The target is an acyl carrier protein from Mycoplasmatota.

Target sequence: MKNFYNYNMNKSVKEIVLNELKKYTKKSFGENTLLAELNIDSLDLAEIIIEAEEKFGIEIADEELMKVKTINDIILLIEKSKN

Starting minibinder: MEEKKEEAVKALEEVFDELLEEGEAFAKLYEKYPDDEEKAKKFREEWKKKLREAKKKVAERLGDEEADKLFFHVARKYRKDMREFLRFLRKFFQ

Backbone model:
Amino acid sequence: MKNFYNYNMNKSVKEIVLNELKKYTKKSFGENTLLAELNIDSLDLAEIIIEAEEKFGIEIADEELMKVKTINDIILLIEKSKN
Amino acid sequence: MEEKKEEAVKALEEVFDELLEEGEAFAKLYEKYPDDEEKAKKFREEWKKKLREAKKKVAERLGDEEADKLFFHVARKYRKDMREFLRFLRKFFQ
């Protein structure tokens, strides 16, 4: 019989990222919101990624970071880097 | 053209070096006189303002898109130093 649990593996990453972003904006946002709409610039993004790398014990490739535009892009990169 | 990109990267690196030296000096002062959260908050705001001003100067010569790319490249080069400094600042923003 196969195991069918652990379907919410992405929930903790998503919740952590969304909570961290509250420090950078008071605007309402969701995972498909563009970072530019929240006035998150390249310095803010660099800080966000450094915090995520430390919290999740990962190192995200710079080439992947150049493609980030939405909050979901950040979530997916973190999930990819965790395996 | 490539000379302008190299000059911009070098200028950004010099700003990062200066700000990390200032951050290290501030951290040593704070350890001796750990009494002023407002000073630490103001220091972080001025630190970020100086970085954004440096990026703006690059944008005036090379455009916003190229300035963002070069700035992010340099910030990632300094990510270990930034991580240490942000860990220090975290004490003030709990």

All structures and binding outcomes described here come from computer prediction, not from measurement.

Problem: What happens when Lys69, in the binder's third helix, changes to Arg?

Solution: The modelled interaction is essentially unchanged. Both long, positive side chains rest against target Met66, and the starting sequence remains the working design.

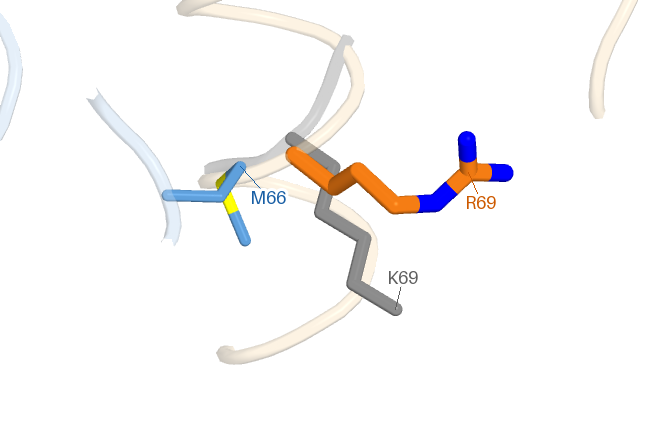
Lys69 to Arg beside Met66, with the old side chain gray, the new one orange and the target blue. In every panel, a dashed line is a polar contact in that particular model; the text follows the consensus of the predictions, so the two can differ.

Problem: How does the binder fare with Arg52 to Phe in helix 2 and Arg76 to Tyr in helix 3?

Solution: The pair is computed to be strongly unfavorable and is dropped. In the working design, Arg52 forms salt bridges with target Asp41 and Asp44, and Arg76 with target Glu53 and Asp62. Uncharged rings cannot form these, but the mutant cannot be placed reliably on the target, so the cause is uncertain.

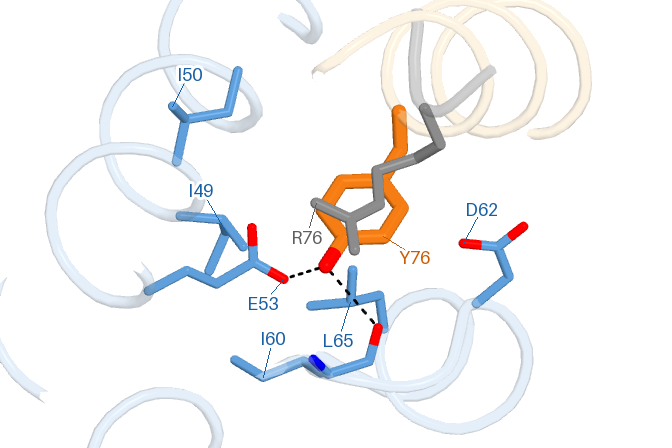
Arg76 to Tyr, with target Glu53, Ile60 and Asp62.

Problem: What follows from Lys55 to Arg in helix 2, together with Arg90 to Tyr in helix 3?

Solution: The modelled interaction gets weaker, so neither is kept. Lys55 hydrogen-bonds to target Ser42, which Arg55 only grazes. Tyr90 trades salt bridges with target Glu51 and Glu54 for a hydrogen bond to Glu47. Either loss could be responsible.

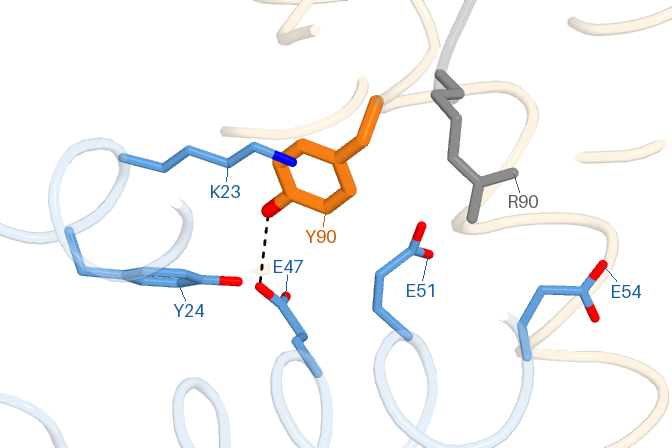
Arg90 to Tyr, with target Glu47, Glu51 and Glu54.

Problem: Suppose Leu19 to Ala, in the binder's first helix, accompanies Lys69 to Arg. What then?

Solution: This mutant is computed to be favorable and becomes the working design. The contacts do not explain why: position 19 has no lasting hold on the target before or after, and Arg69 slips away from target Met66. Since Arg69 alone was neutral, Ala19 or the combination probably acts indirectly.

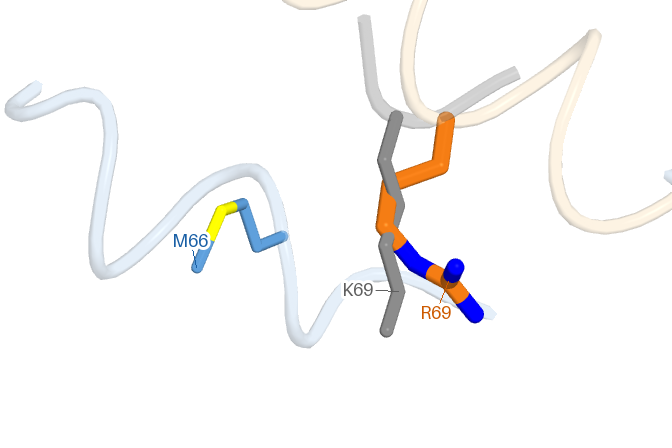
Lys69 to Arg, with target Met66.

Problem: What does Arg79 to Phe do in helix 3 of the binder?

Solution: It weakens the modelled interaction and is set aside. The ring lies against target Leu43, Ala46, Glu47 and Ile50, but the salt bridge to target Glu59 disappears, and binder Met82 and Leu86 leave Ile50. The new packing apparently cannot repay these losses.

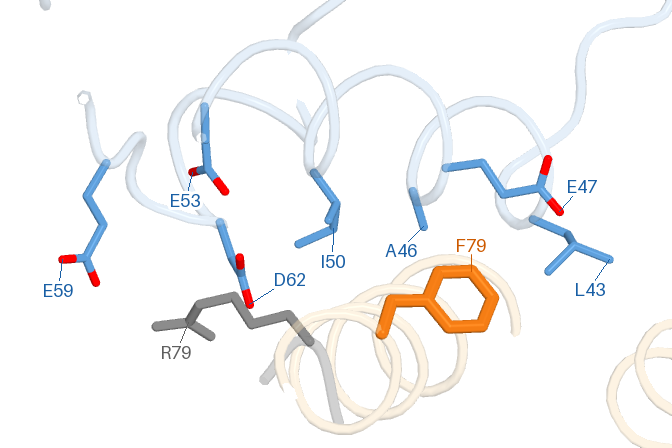
Arg79 to Phe, with target Leu43, Ala46, Ile50 and Glu59.

Problem: How do Arg83 to Ala and Leu89 to Ile, both in helix 3, affect the binder?

Solution: The modelled interaction gets stronger, and both join the working design. Arg83 leaned on target Ile50, whereas Ala83 just brushes Ile50 and Glu54. Position 89 makes no persistent target contact either way. Binder Asp68 and Phe72 now meet target Met66, suggesting that the helix settles differently, though neither substitution can be credited alone.

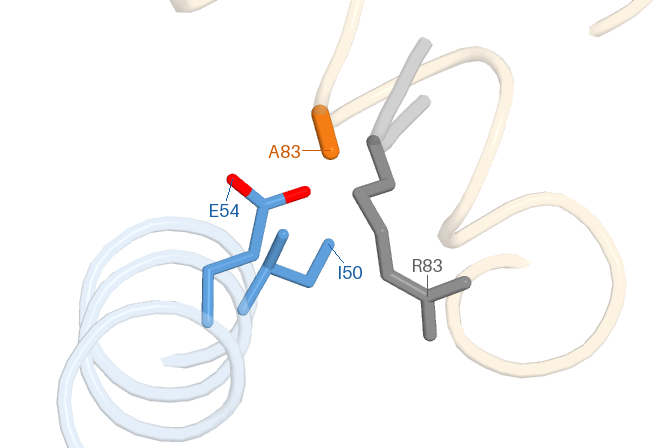
Arg83 to Ala, with target Ile50 and Glu54.

Problem: What is the effect of binder Lys55 to Gln?

Solution: The change is computed to be about neutral and is not adopted. Glutamine's amide preserves the hydrogen bond to target Ser42, so a positive charge seems dispensable here.

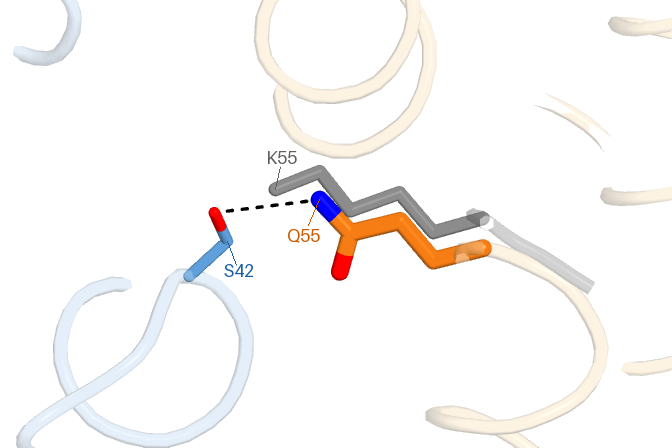
Lys55 to Gln, with target Ser42.

Problem: Where do Glu65 to Ile and Phe71 to Met, in helix 3, take the design?

Solution: The modelled interaction gets much weaker, and the working design stands. Position 65 only skims target Met66 in either form, and Met71 touches target Ser42 and Leu43 as Phe71 did. Such similar contacts explain little. Flexible methionine may fit less snugly than the ring, or isoleucine may disturb the helix.

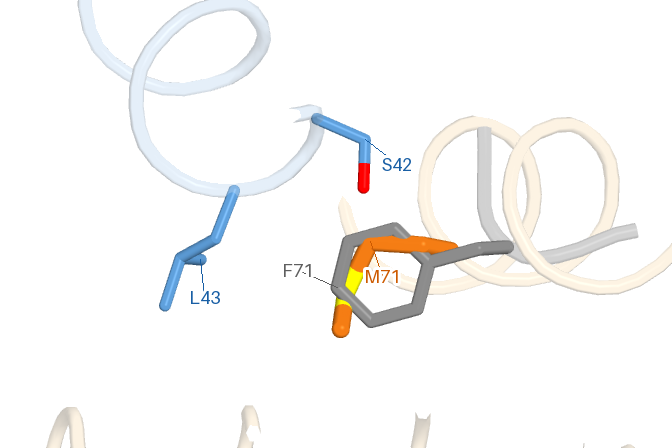
Phe71 to Met, with target Ser42 and Leu43.

Problem: How does the binder respond to Arg87 to Lys in helix 3?

Solution: The modelled interaction holds roughly steady, and Arg87 stays. Lysine keeps the charge but loses the salt bridge to target Glu54, which suggests that this bridge contributes little.

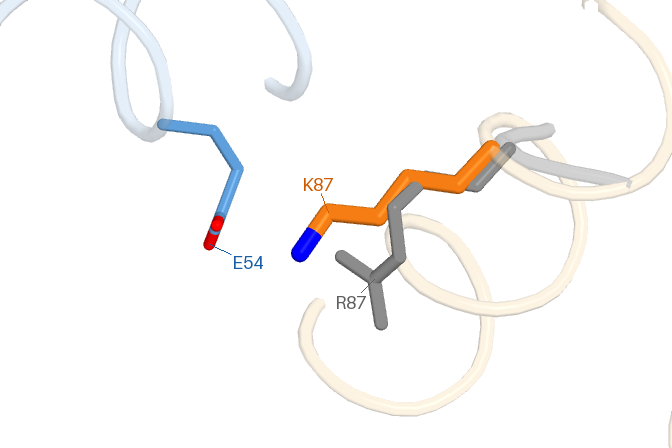
Arg87 to Lys, with target Glu54.

Problem: What comes of Asp68 to Leu in the binder's third helix?

Solution: This substitution is computed to be highly unfavorable and is discarded. Leucine still contacts target Met66 but cannot make aspartate's hydrogen bond to target Ser42. Binder Lys55 also loses its bond to Ser42, and Arg52 its bridge to target Asp44. Asp68 therefore seems to organize a polar network spanning helices 2 and 3.

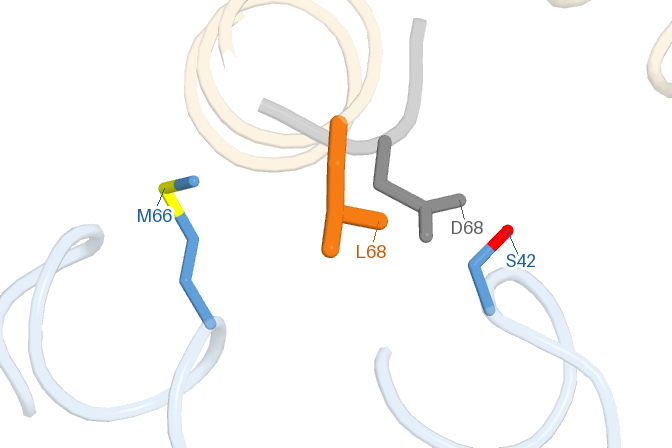
Asp68 to Leu, with target Ser42 and Met66.

Problem: What happens with binder Arg76 to Gln?

Solution: The modelled interaction strengthens, and this mutant becomes the working design. Gln76 gives up the salt bridges to target Glu53 and Asp62, yet hydrogen-bonds to Glu53 and keeps the bond to the backbone of target Ile60. Binder Arg79 now bridges to Glu53 and also bonds to that backbone. The shorter, neutral glutamine plausibly lets Arg79 move in.

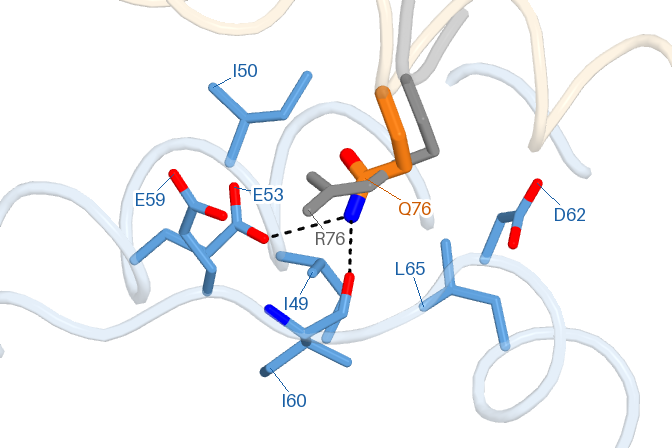
Arg76 to Gln, with target Glu53, Glu59, Ile60 and Asp62.

Problem: What does binder Ala83 to Val bring?

Solution: It is computed to be very unfavorable, so alanine stays. Valine sits more fully against target Ile50 and Glu54, but binder Gln76 loses its bond to target Glu53 and Trp47 leaves target Leu43. Branched close to the backbone, valine may wedge the partners apart where alanine fits and the earlier arginine could bend aside.

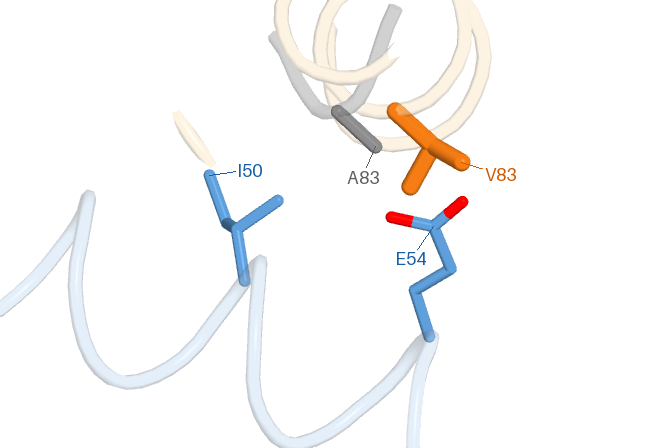
Ala83 to Val, with target Ile50 and Glu54.

Problem: How do the binder's Arg69 to Gln and Leu86 to Arg work together in helix 3?

Solution: The modelled interaction weakens sharply, and neither is retained. Gln69 still meets target Met66, and Arg86 turns leucine's packing against target Glu47 and Glu51 into salt bridges. However, binder Trp47, Asp68 and His73 lose contacts with target Leu43, Met66 and Asp62, respectively. The new charge pairs may come at the expense of the wider fit.

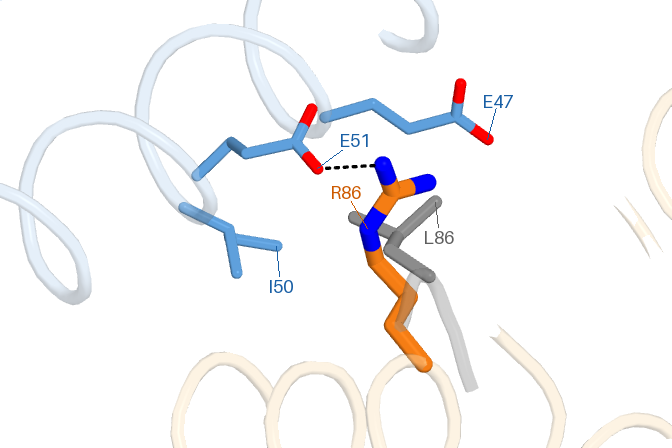
Leu86 to Arg, with target Glu47, Ile50 and Glu51.

Problem: What results from Ala75 to Trp alongside its helix 3 neighbor, Gln76 to Asn?

Solution: The combination is computed to be markedly unfavorable and is left behind. Trp75 spreads over target Leu43, Ala46 and Ile50, where alanine made little contact, while the shorter Asn76 loses the hydrogen bonds to target Glu53 and Ile60. Crowding, lost reach or both could account for the result.

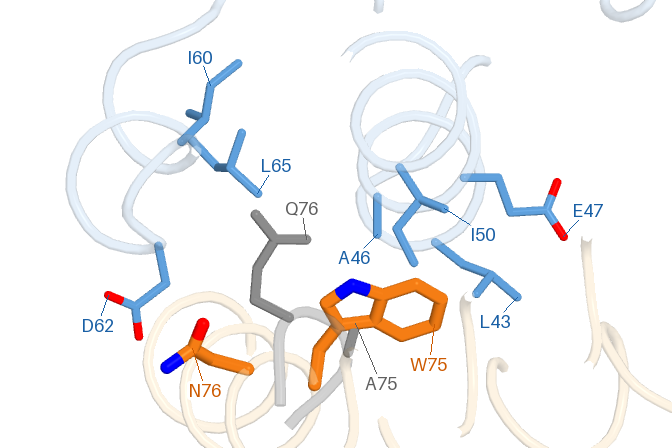
Ala75 to Trp and Gln76 to Asn, with target Leu43, Ala46, Ile50 and Ile60.

Problem: How does a mutant with Glu37 to Lys in helix 2 and Gln76 to Tyr compare?

Solution: Its modelled interaction is weaker, so the working design is unchanged. Position 37 has no sustained target contact in either form. Tyr76 keeps glutamine's hydrogen bonds and adds packing with target Ala61 and Leu65, but binder Arg79 loses its bond to the target Ile60 backbone. The ring may displace Arg79, although Lys37 could also contribute.

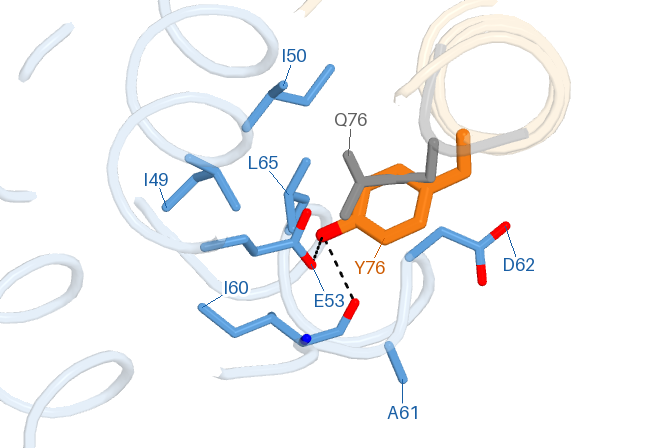
Gln76 to Tyr, with target Glu53, Ile60, Ala61 and Leu65.

Problem: What do binder Arg79 to Tyr and Leu86 to Trp produce?

Solution: They are computed to be strongly unfavorable and are not kept. Tyr79 hydrogen-bonds to the target backbone at Ile50 and Glu54, but forfeits the salt bridges to Glu53 and Glu59 and the bond to Ile60. Trp86 touches target Glu47 but no longer Glu51. The earlier Phe79 result suggests that losing arginine is part of the cost.

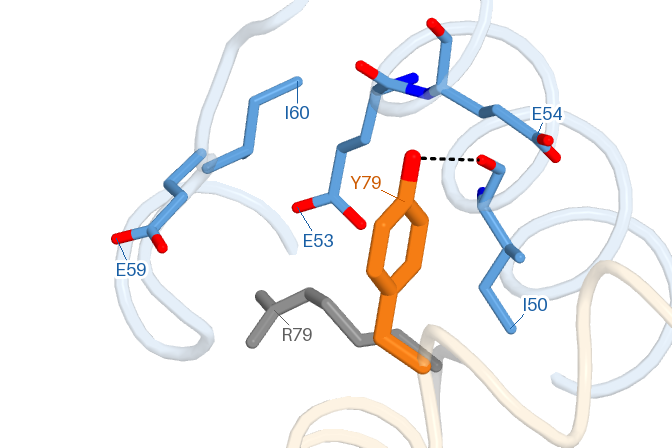
Arg79 to Tyr, with target Ile50, Glu53, Glu54, Glu59 and Ile60.

The best design carries Leu19 to Ala, Lys69 to Arg, Arg76 to Gln, Arg83 to Ala and Leu89 to Ile. Its modelled interaction is far stronger than the starting design's, and its interface is predicted with confidence.

Final sequence: MEEKKEEAVKALEEVFDEALEEGEAFAKLYEKYPDDEEKAKKFREEWKKKLREAKKKVAERLGDEEADRLFFHVAQKYRKDMAEFLRFIRKFFQ

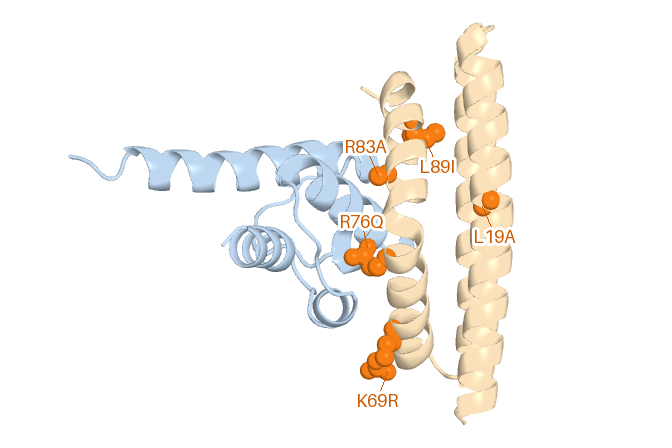
The final complex, with the target pale blue, the binder pale orange and the side chains that differ from the start as orange spheres.

The predictions favor a binder that covers this target's nonpolar patches and meets the surrounding acids with well-placed polar groups. Binder Trp47, Leu51 and Phe71 cover target Leu43; Phe72 covers Leu45, Leu65 and Met66; and Met82 meets Ile50. Binder Arg44 pairs with target Glu47, and Arg52 with Asp41 and Asp44. Most of these positions were never varied alone.

The clearest predicted preferences are for binder Asp68 bonding to target Ser42, a small residue at 83, and Gln76 beside Arg79, together engaging target Glu53 and the Glu59 and Ile60 loop. Binder position 55 accepts Lys or Gln, and positions 69 and 87 accept Lys or Arg.

The predictions disfavor leucine at 68, valine at 83 and an aromatic ring at 79. Mutants with rings at 75 or 76, methionine at 71, or Arg or Trp at 86 also fare poorly, though always with a second substitution. Extra packing or salt bridges are not expected to help when they displace the contacts that already hold the binder in place.